# Mutational analysis of a minibinder against the RimO TRAM domain

The target was the TRAM domain of the ribosomal protein uS12 methylthiotransferase RimO from Leptospira interrogans serogroup Icterohaemorrhagiae serovar copenhageni.

Target sequence: ESRIGRTYDAIVDGIEDGQAVVRRFQDAPEMDEVVYVDDVSLLPGRIGKVRIDSFYEYDMNGTWV

Starting 81-residue minibinder: GIVAVVDENFEVTASIEDANLEGYSLEIAVLDKDDDEVRAIVILWKGNRYIGTMFIHASRDRLYARSRSKDPGITFRARRQ

Computed backbone of the complex, before any changes:
């Protein structure tokens, strides 16, 4: 998918199963899609940037920049 | 609810226009801004607990806003000045 390798403005929405649940900000309903980030130091409400690393089925994994 | 206003210079302000939201506070983060548009986030907190956000993208011809809240009774709206 063309999203892999791209960086987006995002928020940490919560923590699930040891991963940060991150959602991106866009002019589109796709901003509801979750990006999982393996970084439990990220607190909900944190604004920043996330890079999309991979995509599997409907889930994305990323890195907090 | 929560109300954000984008003025003629693309400055964003926001307020809590709801007496039932005692203990809530707002944070505004500007993502991008120039002479013609702004992208910003309004963040709603209750103490240190993240409650919700509104993403705003405003230009001279257009105002886009989309919100998410962990509290379904809280509404967000945006308008131009």
């Amino acid at each position: 998918e063309s999203r892999i390798g791209r960086t987006y403005d995002a928020i940490v929405d919560g923590i699930e199963d040891g991963q940060a649940v991150v959602r991106r900000f866009q002019d589109a309903p796709e901003m509801d899609e979750v990006v999982y980030v393996d970084d439990v130091s990220l607190l909900p409400g944190r604004i920043g940037k996330v890079r999309i690393d991979s995509f599997y089925e409907y889930d994305m994994n990323g890195t907090w920049v | 609810g929560i109300v954000a206003v984008v003025d003629e210079n693309f400055e964003v302000t926001a307020s809590i226009e709801d007496a039932n939201l005692e203990g809530y506070s707002l944070e505004i983060a500007v993502l991008d801004k120039d002479d013609d548009e702004v992208r910003a986030i309004v963040i709603l907190w209750k103490g240190n607990r993240y409650i919700g956000t509104m993403f705003i993208h405003a230009s001279r011809d257009r105002l886009y806003a989309r919100s998410r809240s962990k509290d379904p009774g809280i509404t967000f709206r945006a308008r131009r000045q």

The target site combined a nonpolar surface (Ile11, Phe25, Pro44, Gly45 and Ile47) with the acidic Asp9, Asp13, Asp27 and Asp32 and the basic Arg23. The binder faced it with strands 3 to 6 and a loop. All structures were predicted, and every binding outcome was inferred from them without measurement. Each variant was built on, and compared with, the running best, initially the starting design.

## R39H

R39H, in strand 4, ranked worse than the starting design. The binder's Arg39 had formed a salt bridge with target Asp9, whereas His39 made no lasting contact. Histidine is shorter and mostly uncharged, which probably left it unable to maintain the pairing.

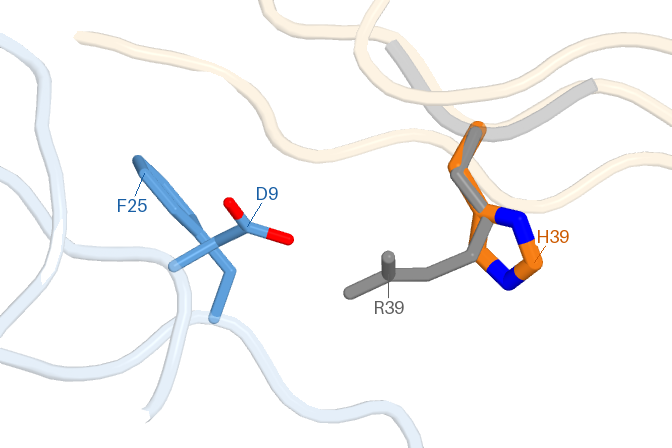
R39H beside target Asp9 and Phe25, with the old side chain in gray, the new one in orange and target residues in blue. Throughout, dashed lines are the polar contacts of just the one model drawn; the text follows the consensus of the predictions, so the two can differ.

## Y50R

The strand 5 mutation Y50R was predicted to be strongly deleterious. The binder's Tyr50 had rested against target Ile11, Asp13, Pro44 and Gly45 while hydrogen bonding to Asp13. With arginine, the binder could not be placed reliably. A positive charge might seem suited to Asp13, but it apparently could not replace the flat ring and its hydroxyl.

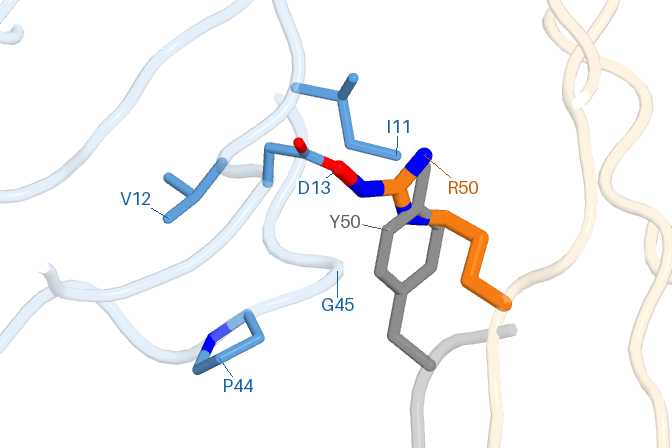
Y50R with target Ile11, Asp13, Pro44 and Gly45.

## R62D/R68A

R62D/R68A, in strand 6, came out far behind in the prediction. Binder Arg62 had paired with target Asp27, and binder Arg68 with target Asp32 while lying against the like-charged Arg23. The variant had no well-defined binding mode. Lost salt bridges and a new carboxylate near Asp27 were plausible causes, but the two mutations could not be judged separately.

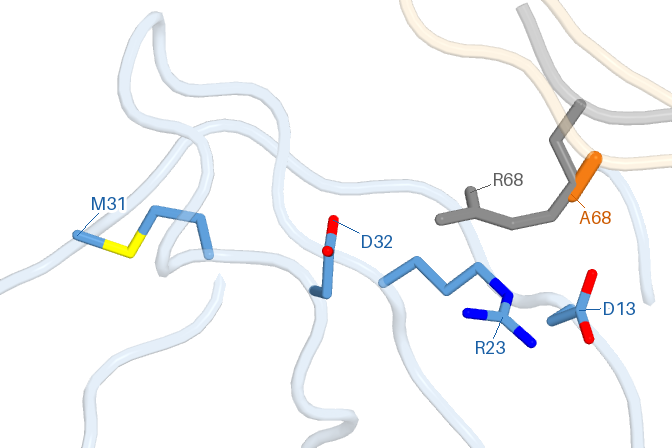
R68A with target Asp13, Arg23, Met31 and Asp32.

## R66F

R66F, also in strand 6, was predicted to be neutral and was not retained. The arginine had contacted target Pro29 and Met31 and formed a salt bridge with target Asp32; phenylalanine kept only the Pro29 contact. This suggested that the bridge contributed little, perhaps because binder Arg68 engaged the same aspartate.

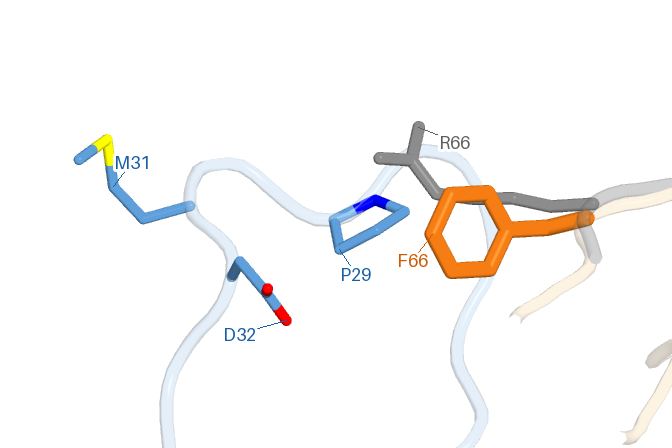
R66F near target Pro29, Met31 and Asp32.

## Y50W

The predicted effect of Y50W was large and negative. The tyrosine's contacts around target Ile11, Asp13, Pro44 and Gly45 gave way to a complex too uncertain to interpret. Aromatic character alone therefore seemed insufficient: tryptophan is bulkier and lacks the hydroxyl that can donate a hydrogen bond to Asp13.

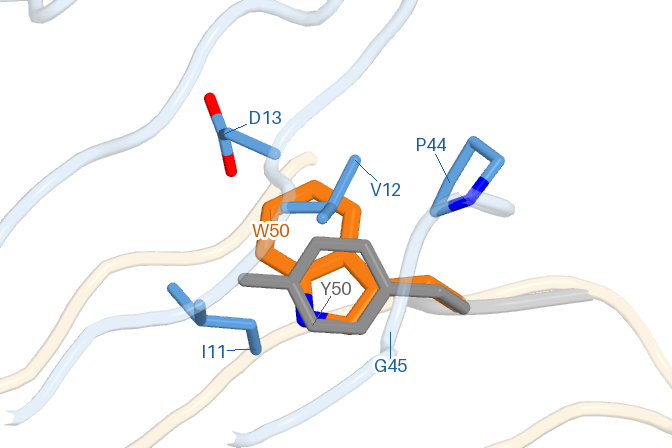
Y50W, superimposed on the earlier design's pose, with target Ile11, Asp13, Pro44 and Gly45.

## I41V/I43T

I41V/I43T, in strand 4, ranked better and became the running best. Binder Ile41 had contacted target Phe25, and binder Ile43 target Ile47. Afterwards Val41 reached both, Thr43 only grazed Ile47, and the binder's Leu31 gained contact with Phe25. Smaller β-branched residues, which still suit a strand, may have let the sheet settle more closely on this nonpolar surface, although neither mutation was tested alone.

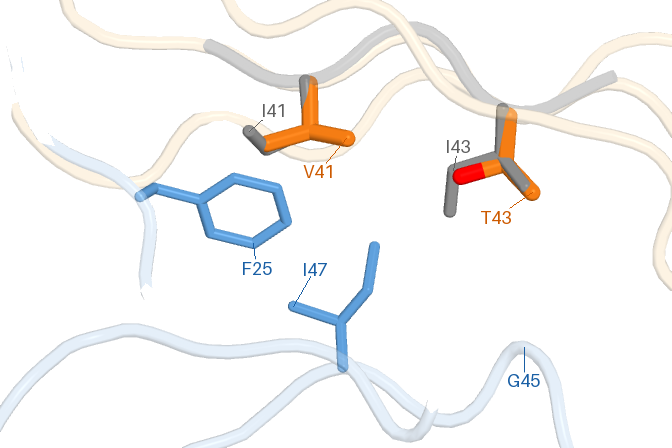
I41V/I43T opposite target Phe25, Gly45 and Ile47.

## F55T

With F55T in strand 5, the design was predicted to bind far worse than the new running best. The binder's Phe55 had covered Phe25, Gln26 and Met31 of the target, and the threonine variant yielded no dependable placement. A small polar side chain presumably could not span this stretch of target loop.

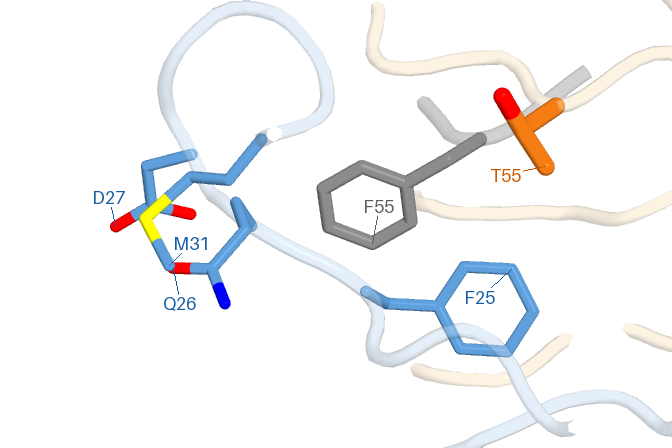
F55T beside target Phe25, Gln26, Asp27 and Met31.

## Y50V/R66G

Y50V/R66G ranked far worse. Binder Val50 merely brushed target Pro44 and Gly45, losing the tyrosine's contacts with Ile11 and Asp13. Binder Gly66 gave up target Met31 and Asp32 for a marginal contact with Gln26. Hydrogen bonds from binder Arg39 and Lys70 to the target backbone, at Phe25 and Asp13 respectively, also disappeared. Earlier variants made loss of the tyrosine a likely cause, but glycine can destabilize a strand and may have contributed.

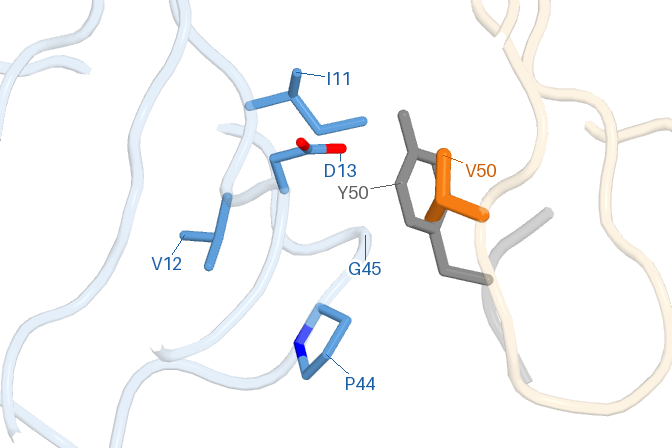
Y50V with target Ile11, Asp13, Pro44 and Gly45.

## F55S

F55S had a strongly negative predicted effect. Serine still touched target Phe25 but no longer reached Gln26 or Met31. The binder's Arg39 gained a salt bridge with target Asp27 and lost its hydrogen bond to the Phe25 backbone. Together with F55T, this pointed to a need for broad nonpolar coverage at binder position 55.

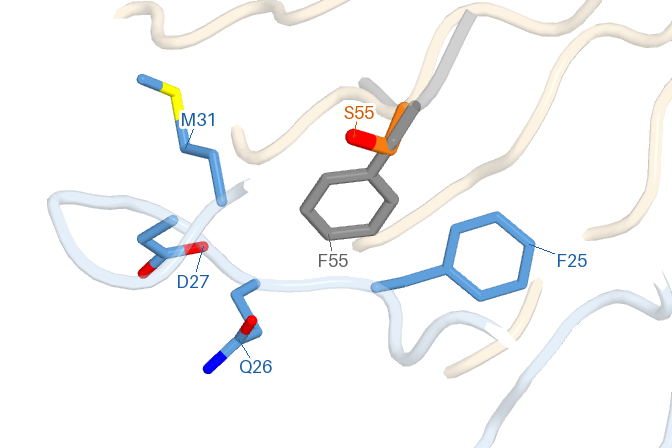
F55S beside target Phe25, Gln26, Asp27 and Met31.

## Y64R

Y64R, in strand 6, came out level in the prediction, leaving the running best unchanged. The tyrosine had lain against target Asp27, yet arginine found no stable partner despite its complementary charge. Binder Arg66 exchanged its bridge to target Asp32 for contact with Pro29, and binder Arg39 lost its bond to the target Phe25 backbone, with no evident net cost.

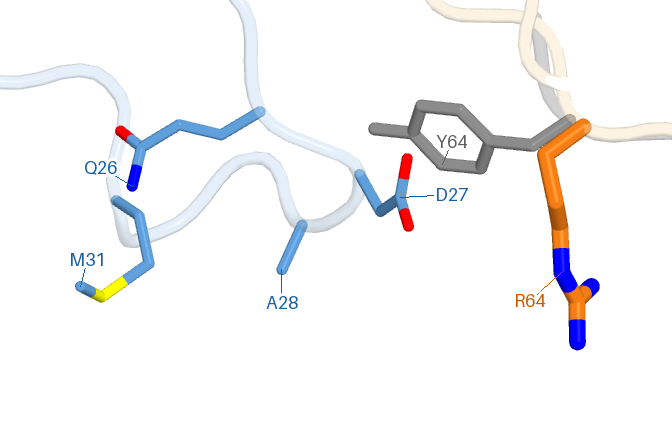
Y64R near target Gln26, Asp27, Ala28 and Met31.

## R66Y

R66Y ranked about the same as the running best and was not carried forward. Tyrosine contacted target Pro29 in place of Met31 and Asp32, while binder Lys70 gained a salt bridge with target Asp13. As with phenylalanine, an aromatic ring appeared to be an even exchange for the charge.

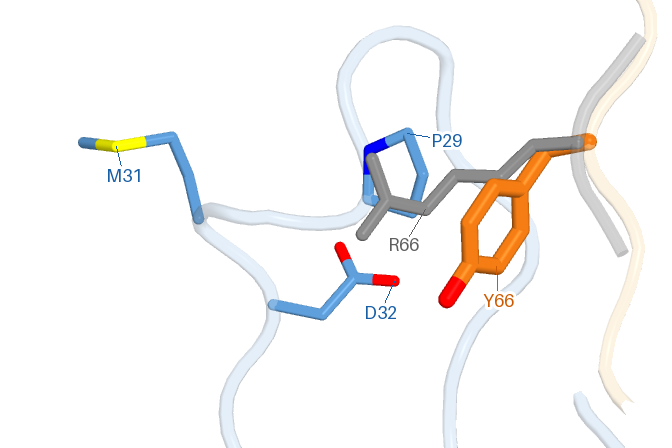
R66Y near target Pro29, Met31 and Asp32.

## K70R

The loop mutation K70R was predicted to be neutral, and lysine was kept. Both residues hydrogen bonded to the backbone of target Asp13, consistent with either long, basic side chain serving this role.

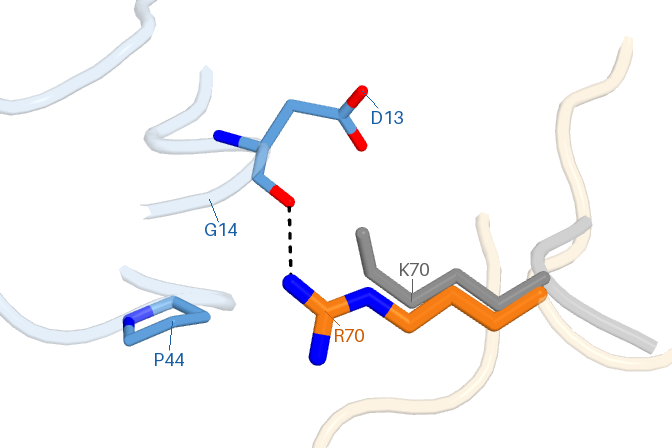
K70R with target Asp13, Gly14 and Pro44.

## E27R

E27R, in strand 3 of the binder, was predicted to be beneficial and joined I41V/I43T in the running best. Neither the glutamate nor the arginine made persistent contact with the target, so contacts did not explain the gain. The charge reversal may have improved long-range attraction to the acidic site.

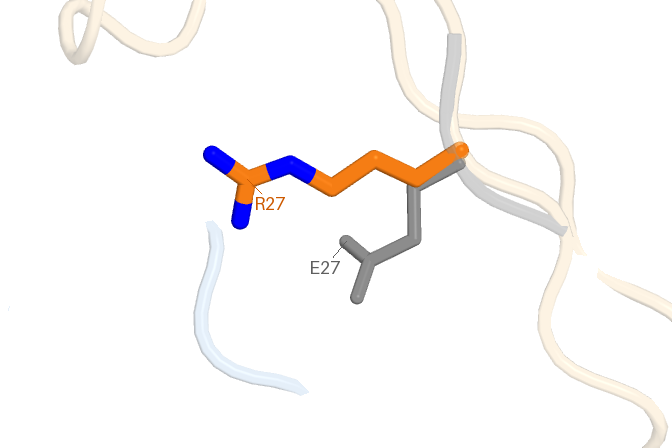
E27R, with no target residue close enough to be drawn.

## T53Y

T53Y, in strand 5, came out ahead in the prediction and was carried forward. Threonine had only skimmed target Ile11 and Phe25, whereas tyrosine packed against both. The larger ring probably filled spare room, linking the surfaces already covered by the binder's Tyr50 and Phe55.

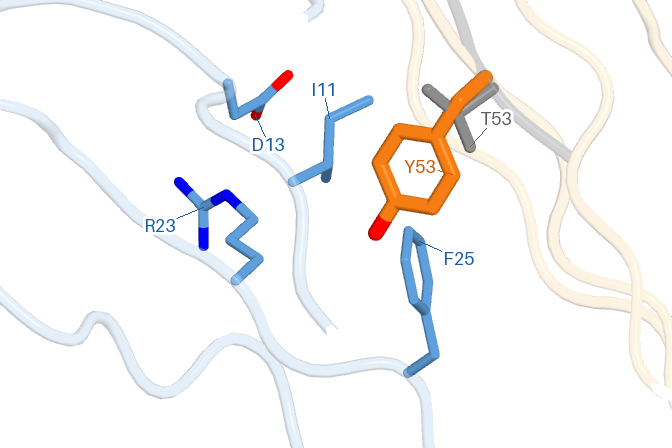
T53Y with target Ile11, Asp13, Arg23 and Phe25.

## L31P

L31P, in strand 3, was predicted to bind worse. Leucine had rested on target Asp9 and Phe25, but proline scarcely reached Asp9. Binder Arg39 switched its salt bridge from target Asp9 to Asp27. New hydrogen bonds from binder Arg66 to the target backbone at Arg24 and Gln26 did not compensate, nor did separation of binder Asp32 from the like-charged target Asp9. Proline lacks a backbone amide hydrogen and may also have distorted the strand.

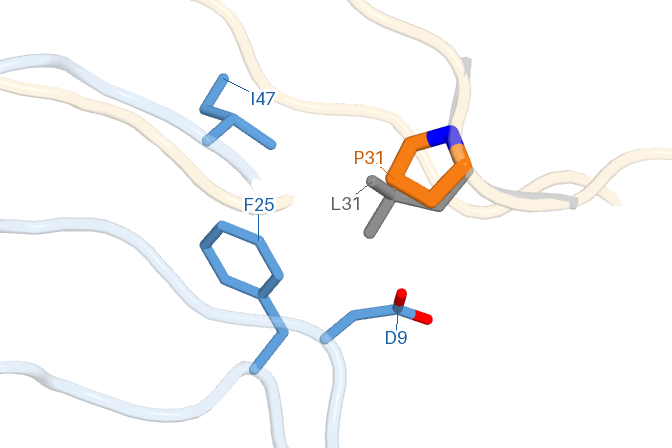
L31P opposite target Asp9, Phe25 and Ile47.

## R62G

R62G left the ranking essentially unchanged and was not adopted. Glycine removed the salt bridge to target Asp27 and supplied no steady contact of its own. The bridge thus seemed dispensable, suggesting that R62D/R68A had suffered from repulsion at Asp27, loss of binder Arg68, or both, although that variant had a different background.

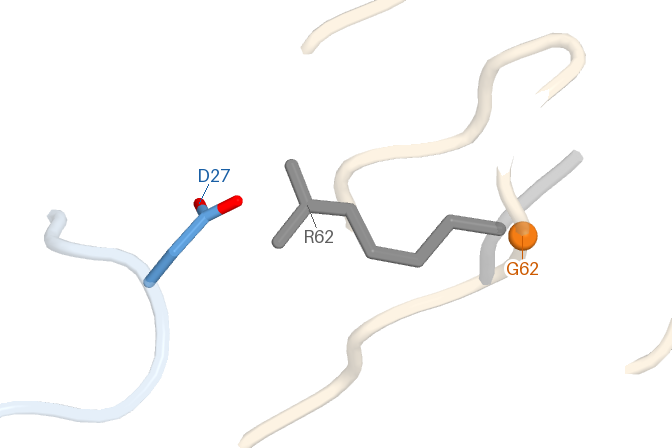
R62G near target Asp27.

## The E27R/I41V/I43T/T53Y design

The overall best design carried E27R/I41V/I43T/T53Y. It ranked far better than the starting design, and its interface was predicted with confidence.

Final sequence: GIVAVVDENFEVTASIEDANLEGYSLRIAVLDKDDDEVRAVVTLWKGNRYIGYMFIHASRDRLYARSRSKDPGITFRARRQ

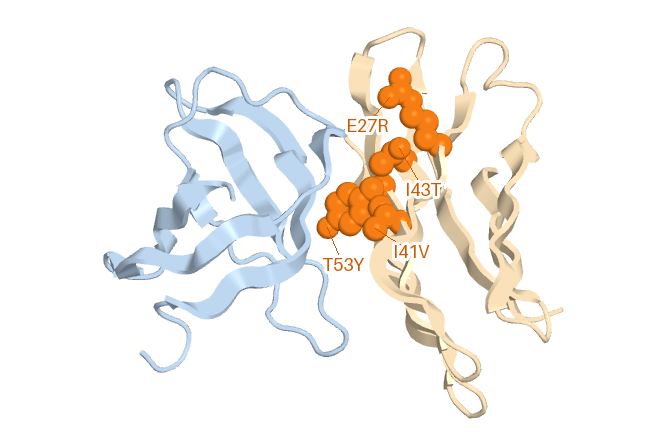
The final complex, with the target in pale blue, the binder in pale orange and side chains that differ from the start as orange spheres.

The predictions favored an interface carried by aromatic residues on binder strand 5: Tyr50 against target Ile11, Asp13, Pro44 and Gly45, Tyr53 over Ile11 and Phe25, and Phe55 on Phe25 and Gln26. Beside these, they favored leucine at binder position 31 and the compact Val41/Thr43 pair near target Phe25 and Ile47.

Around this core, positive charge was favored selectively. Binder Arg39, paired with target Asp9, was preferred to histidine, and Arg27 was preferred to glutamate without steady contact. Binder Arg68 bridged target Asp13 and Asp32 in the final model, though its contribution was never isolated. Binder positions 62, 64, 66 and 70 tolerated the single mutations tried. The predictions argued against replacing Tyr50, even with tryptophan, placing small polar residues at position 55, introducing proline at position 31, or combining an acid at position 62 with the loss of Arg68.